Target: ribonuclease T2 family protein from Medicago truncatula.

Target sequence: MAAPRYHHLTRTDQWPPAACINSFRRCKHPIPKYFTLHGLWPSNRALPHPEWCTPPLFDPNEIVGLVSKLSVEWPNLFGADEILWRHQWEKHGSCTPFKEYDYFKLGIELMEEFNLTAILENNAIIPRVAPYRTQDISDAIEYSNLGVKPSLICVGVFLTEIKLCLDPLAQKYKVCPYLSKNCPNKLHLST

Starting nanobody, numbered sequentially along the chain: QVQLVESGGGLVQAGGSLRLSCAASGFTQRPPYSGWYRQAPGKEREFVAAIYWKKDLTYYADSVKGRFTISRDNAKNTVYLQMNSLKPEDTAVYYCAVHVQEDEEFFEYKQYWGQGTQVTVSS

A model of the two together, with the target as the first chain:
Amino acid sequence: MAAPRYHHLTRTDQWPPAACINSFRRCKHPIPKYFTLHGLWPSNRALPHPEWCTPPLFDPNEIVGLVSKLSVEWPNLFGADEILWRHQWEKHGSCTPFKEYDYFKLGIELMEEFNLTAILENNAIIPRVAPYRTQDISDAIEYSNLGVKPSLICVGVFLTEIKLCLDPLAQKYKVCPYLSKNCPNKLHLST
Amino acid sequence: QVQLVESGGGLVQAGGSLRLSCAASGFTQRPPYSGWYRQAPGKEREFVAAIYWKKDLTYYADSVKGRFTISRDNAKNTVYLQMNSLKPEDTAVYYCAVHVQEDEEFFEYKQYWGQGTQVTVSS
């Protein structure tokens, strides 16, 4: 496997109810009430990040054996799942040293190893109308077995994404080079 | 190309009022979210108010609730912040922000900021 040409991997999980509120596109129902993977992105310390390193193009036959897990853990909220998987592979995964199958399998394994929904639930953080202190969300993740401070991404008051960074081959989590500060002191994990 | 232009800042006495405007242009769809933030010297930028595409869904920081009102005029693509009962602690540069989807498949998001407008509240 060739040496990676990027500084870290960014794991971006999304909160589907918030993603749906923040989009003009209609979400498929039922809307997942658990964090799903948005993408796993090769990233540099600063722009530009590597993108669109195709070929190789996306081949759905390579991931047939992963589809049942991918459709739960890495679904397209707005249309056919394959549209999201093609986009994520061709824009992002193609820039990693992983083969297509291993790239998607890695995403599943990262989600299952440190399941952000479960981590938050273990700290009594569940979707509700009333807000949470943003620090309580950050602490729940940092003081879990995951062990690193997350980057929390809000659109206004709604927690929409959580970003976690890993070394270029996804062997170890590390704090992202910068942490977003766009969440208010109190945020909503929407229902 | 998205542009956000804030206006309406200035110097005002404590207890007074100001109305900020944020005119948005250059996007193909109305932003699903618009918000106001502020930054005082030596402090980090903080959330002030948000308004969402859904009718009348608004949120406020605790420090401004009951004094500030966010609203919008969809025909003019303009968001307003009515600031009443101003305090010296409200002195800051006020920024508006929108969230724009850069990818036609809605897989990529970008937040745009205005250049800011200064609000100074004298005691």

All structures and binding outcomes here were computed rather than measured.

## Round 1

Y52W/Y59P/E105D was applied to the starting nanobody. In CDR2, Tyr52 had hydrogen-bonded to the target backbone at Val155 and Val157, and Tyr59 had rested against target Val157, Phe158 and His188. Glu105 in CDR3 had no stable partner.

With these mutations, predicted binding weakened. Trp52 bonded to target Asn22 instead, and Pro59 kept only Val157. The CDR2 losses probably outweighed Asp105's new bonds to target Gln88 and His92.

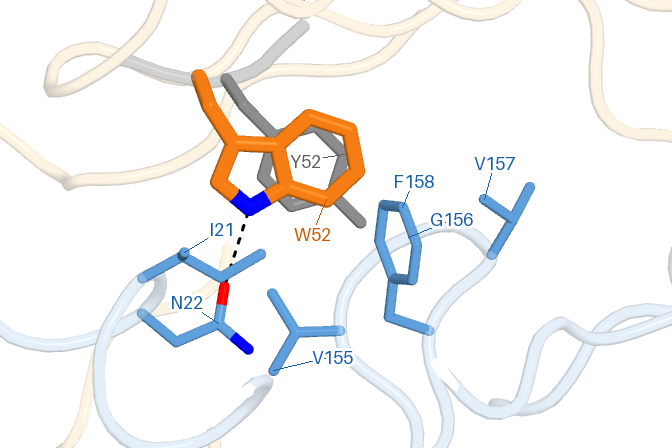
Y52W (old side chain gray, new orange) beside target Asn22 and Val155–Phe158 (blue). Throughout, dashed lines are the polar contacts of just the one model drawn; only those that persist from model to model count as bonds in the text.

## Round 2

R30H/Y52F/Y109W removed Tyr52's hydroxyl and replaced two residues that only grazed the target, Arg30 in CDR1 and Tyr109 in CDR3.

The modelled interaction suffered badly. Phe52 still lay against target Val155 and Phe158, and Trp109 reached target Ile153 and Val155. Phenylalanine could not supply the two hydrogen bonds, a likely cause of the drop.

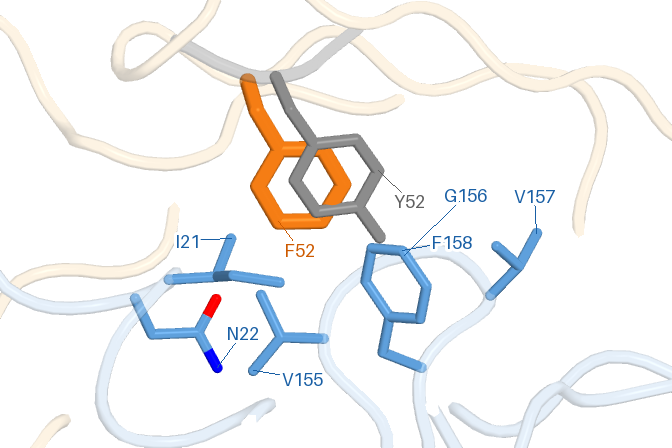
Y52F beside target Ile21 and Val155–Phe158.

## Round 3

R30L/Y33W/F106T changed Arg30, its CDR1 neighbour Tyr33, which covered target Val155 and Gly156, and CDR3's Phe106, which leaned on target Arg25.

Judged against the parent sequence, the predicted hold was looser. Trp33 kept the same partners and Thr106 reached target His38 and His87, but Tyr52 lost target Val157. The bulkier tryptophan may have crowded that site.

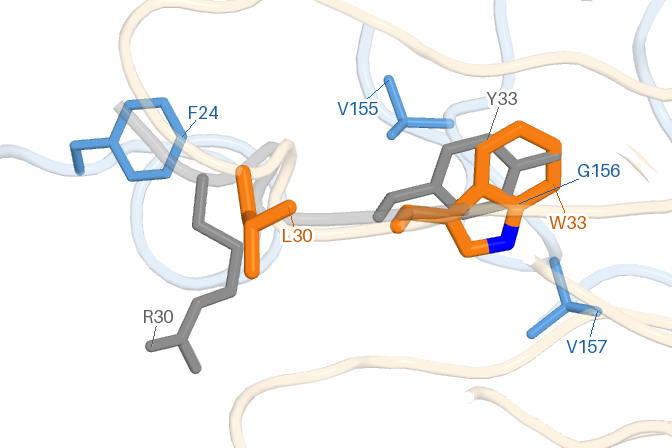
Y33W and R30L with target Phe24 and Val155–Val157.

## Round 4

Y52M/E105D/F106Y replaced the backbone-bonding Tyr52, the unengaged Glu105 and Phe106, which adjoined target Arg25.

The variant showed sharply reduced predicted binding. Asp105 formed a salt bridge with target Lys91, which Tyr106 merely brushed. Met52 touched target Ile21 and Phe158 without hydrogen bonding, again suggesting that nonpolar contact was insufficient there.

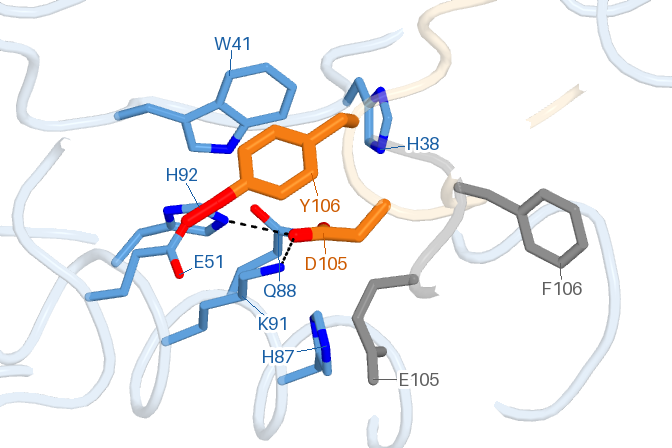
E105D and F106Y near target His38, His87, Lys91 and His92, with the old binder overlaid on the new pose.

## Round 5

Y52M/E104Q/Q111N combined the same Tyr52 replacement with two CDR3 changes. Glu104 had skimmed target Arg25, and Gln111 target Asn182.

In silico, affinity declined steeply relative to the parent sequence. Asn111 settled against Asn182, but Gln104 found no partner and framework Asp62 lost its salt bridge to target Lys186. Met52's missing hydrogen bonds remained the likeliest cause.

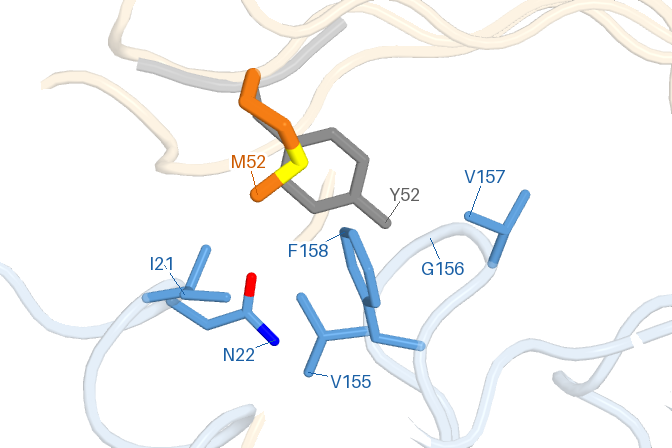
Y52M beside target Ile21 and Val155–Phe158.

## Round 6

Y33V/E105Q shrank Tyr33, which sat on target Val155 and Gly156, and neutralized the unpartnered Glu105.

Following these mutations, the nanobody was predicted to bind more tightly, and it became the parent sequence. Val33 contacted target Asn22 and Val155, Gln105 met target Ile83, and Tyr109 bonded to the backbone of target Ala19. Either mutation may have helped the loops settle.

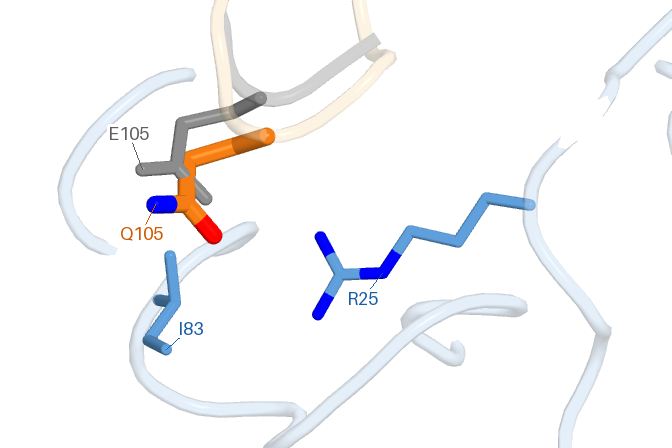
E105Q with target Arg25 and Ile83.

## Round 7

Y52R/Y59N/F106V replaced both CDR2 tyrosines, which lay along target Val157 and Phe158, and Phe106, then against target Arg25 and Phe78.

With these mutations, computed binding weakened greatly. Arg52 bonded to target Asn22 and Val155 but not Val157, Asn59 touched only Val157, and Val106 moved to target Leu84 and His87. Partial hydrogen bonding apparently could not make up for the lost aromatic contacts.

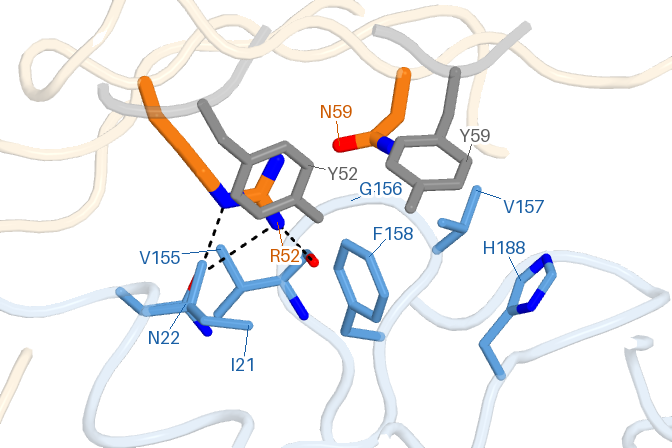
Y52R and Y59N with target Asn22, Val155–Phe158 and His188.

## Round 8

Y52N/Y109P removed two tyrosines bonded to the target backbone, Tyr52 at Val155 and Val157, and Tyr109 at Ala19.

The predicted interaction suffered severely. Pro109 lay against target Ile153 and Val155, Asn52 scarcely reached the target, and the nanobody shifted position, plausibly because both attachments were gone.

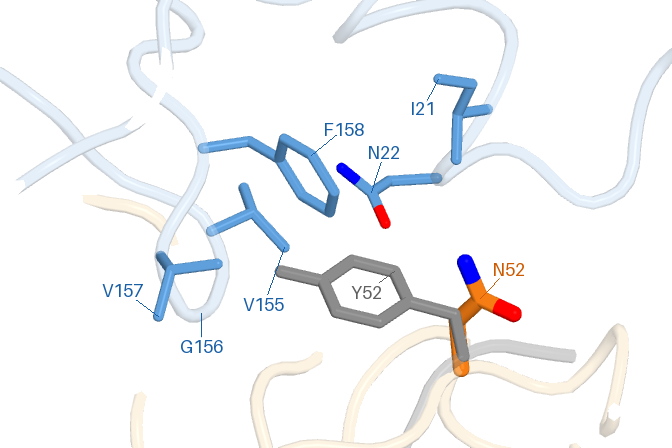
Y52N with target Ile21, Asn22 and Val155–Phe158.

## Round 9

R30P/E102V/E104D changed Arg30, which grazed target Phe24, and two CDR3 glutamates. Glu102 had no lasting contact, while Glu104 made a backbone hydrogen bond with target Arg25.

Judged against the parent sequence, the modelled hold was firmer, and all three mutations were carried forward. The contacts did not explain this, since Pro30 and Asp104 only brushed their partners and Val102 had none. Proline may have stiffened CDR1.

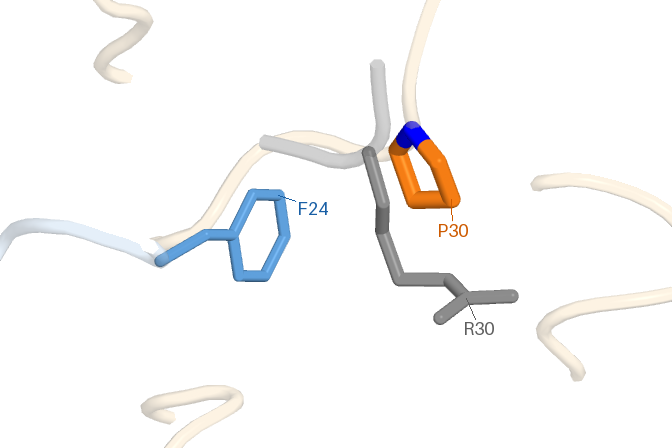
R30P beside target Phe24.

## Round 10

P32V/F107P/Q111L altered CDR1's Pro32, on target Asn22–Phe24, and the peripheral Gln111. It also replaced CDR3's Phe107, which contacted target His38, Asn76, Ile83, Leu84 and His87.

The variant showed essentially unchanged predicted binding and was not kept. Val32 retained Asn22 and Phe24, Pro107 touched only target Phe78, and Leu111 stayed peripheral. A new bond from Tyr52 to the backbone of target Phe158 may have offset the losses.

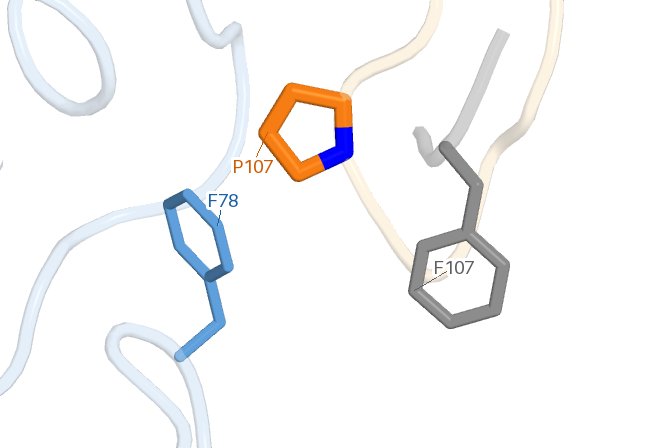
F107P near target Phe78, with the old binder overlaid on the new pose.

## Round 11

Y52L/Y59T/F107L removed three rings: the two tyrosines beside target Phe158, and Phe107 on the target helix bearing Leu84.

In silico, affinity fell far below that of the parent sequence. Leu107 moved to target Ala19, Ser23 and Phe78. Leu52 made no hydrogen bonds and Thr59 kept only target Val157, which again suggested CDR2 as the cause.

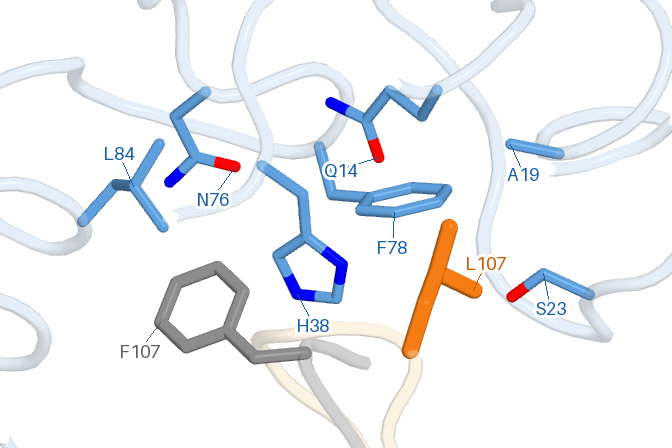
F107L among target Ala19, Ser23, His38, Phe78 and Leu84.

## Round 12

P32V/W53S/Q105L changed Pro32 and CDR2's Trp53, both touching target Phe24, and Gln105, which touched target Ile83.

Following these mutations, the nanobody was expected to bind less tightly. Val32 and Ser53 still met Phe24, but Leu105 left Ile83, and Phe106 lost target Arg25 and Phe78. Serine's smaller surface or the CDR3 rearrangement could have been responsible.

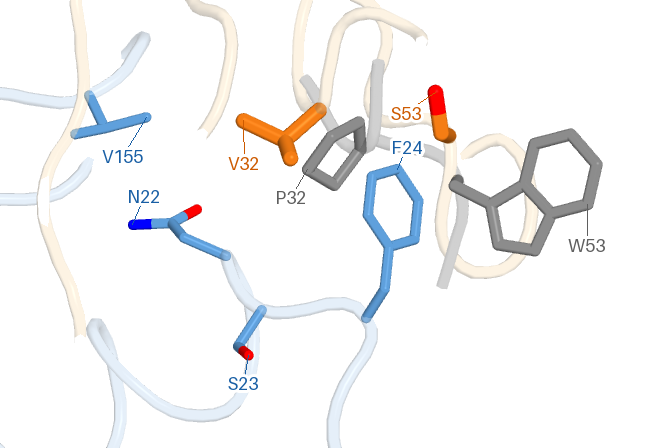
P32V and W53S with target Asn22–Phe24 and Val155.

## Round 13

P31D/Q105F replaced CDR1's Pro31, in faint contact with target Phe24, and Gln105, beside target Ile83.

With this pair, predicted binding weakened. Phe105 retained Ile83 and Asp31 had no steady partner, so the contacts explained little. Losing proline may have loosened CDR1.

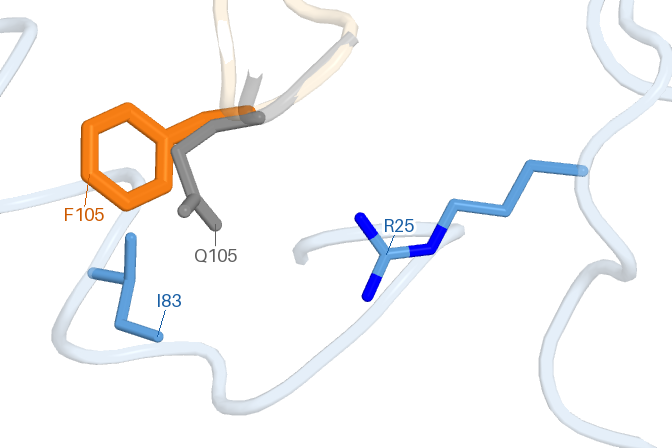
Q105F with target Arg25 and Ile83.

## Round 14

P32V/Q101L/Y109Q changed Pro32, on target Asn22–Phe24, and two CDR3 residues. Gln101 had hydrogen-bonded to target Ser23, and Tyr109 to the backbone of target Ala19.

The computed interaction benefited, and this variant became the parent sequence. Val32 touched target Asn22, Phe24 and Val155, while Leu101 covered Ser23 and Phe24. Gln109 bonded to target Glu161, and framework Tyr37 to the backbone of target Asn182. Nonpolar burial of Phe24 and the new bonds probably helped, although no mutation was tested alone.

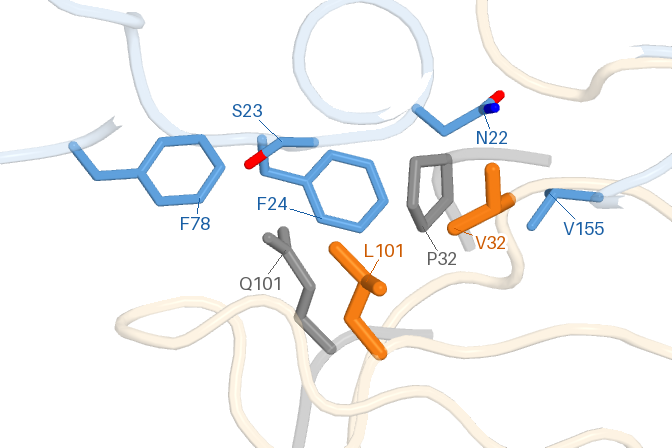
P32V and Q101L with target Asn22–Phe24, Phe78 and Val155.

## Round 15

P30I/Y52G/F106L replaced Pro30, now against target Phe24, and the backbone-bonding Tyr52. Phe106 had by then moved to target His38, Ile83, Leu84 and His87.

Judged against the parent sequence, the predicted hold was looser. Ile30 and Leu106 preserved their predecessors' contacts, whereas Gly52 had no stable ones, making it the likeliest cause.

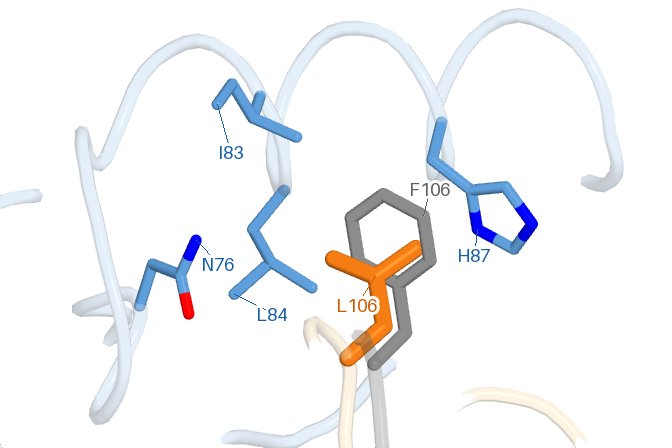
F106L with target Asn76, Ile83, Leu84 and His87.

## Round 16

Y52L/F106Y/Q109S replaced Tyr52, bonded to target Val155 and Val157, along with Phe106 on the target's Leu84 helix and Gln109, bonded to target Glu161.

The variant showed greatly reduced predicted binding. Leu52 only grazed the target, Tyr106 moved to target Arg25, and Ser109 lost contact. Giving up three attachments probably compounded the cost.

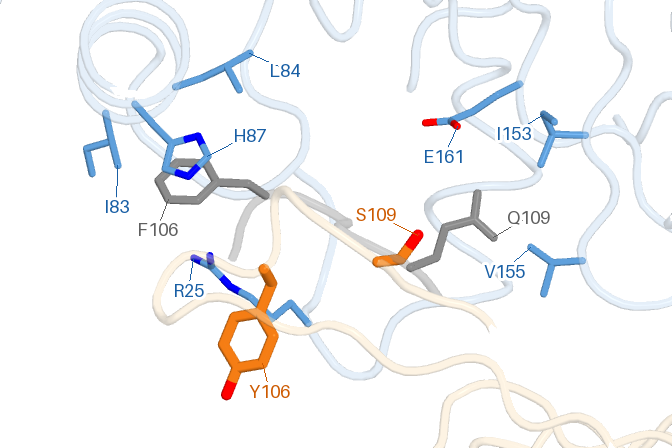
F106Y and Q109S with target Arg25, Leu84, His87 and Glu161.

## Final design

The best design came from round 14 and carried R30P/P32V/Y33V/Q101L/E102V/E104D/E105Q/Y109Q. Its predicted binding was far better than the starting nanobody's, and its interface was modelled with confidence.

Final sequence: QVQLVESGGGLVQAGGSLRLSCAASGFTQPPVVSGWYRQAPGKEREFVAAIYWKKDLTYYADSVKGRFTISRDNAKNTVYLQMNSLKPEDTAVYYCAVHVLVDDQFFEQKQYWGQGTQVTVSS

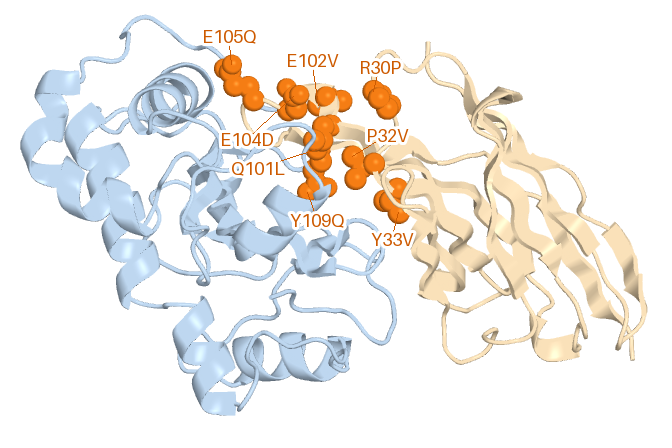
The final complex, with the target pale blue, the binder pale orange and mutated side chains as orange spheres.

The predictions favored tyrosine at binder position 52, with its ring on target Phe158 and its hydroxyl bonding to the Val155 and Val157 backbone. Every variant lacking it fared worse, although each carried other mutations. Nearby, binder Tyr59 and Phe47 covered target Val157, and binder Glu44 and Asp62 paired with target Lys181 and Lys186.

Around target Phe24 and Val155, the models favored modest nonpolar side chains: Pro30, Val32, Val33 and Leu101. In CDR3, the favored arrangement placed Phe106 on the target's Leu84 helix and Phe107 beside target Phe78, with polar Asp104, Glu108 and Gln109 meeting target Arg25, Lys91 and Glu161.

The predictions argued against trading the CDR2 tyrosines for extra CDR3 contacts and, more tentatively, against enlarging binder position 33 or replacing Pro31 or Trp53.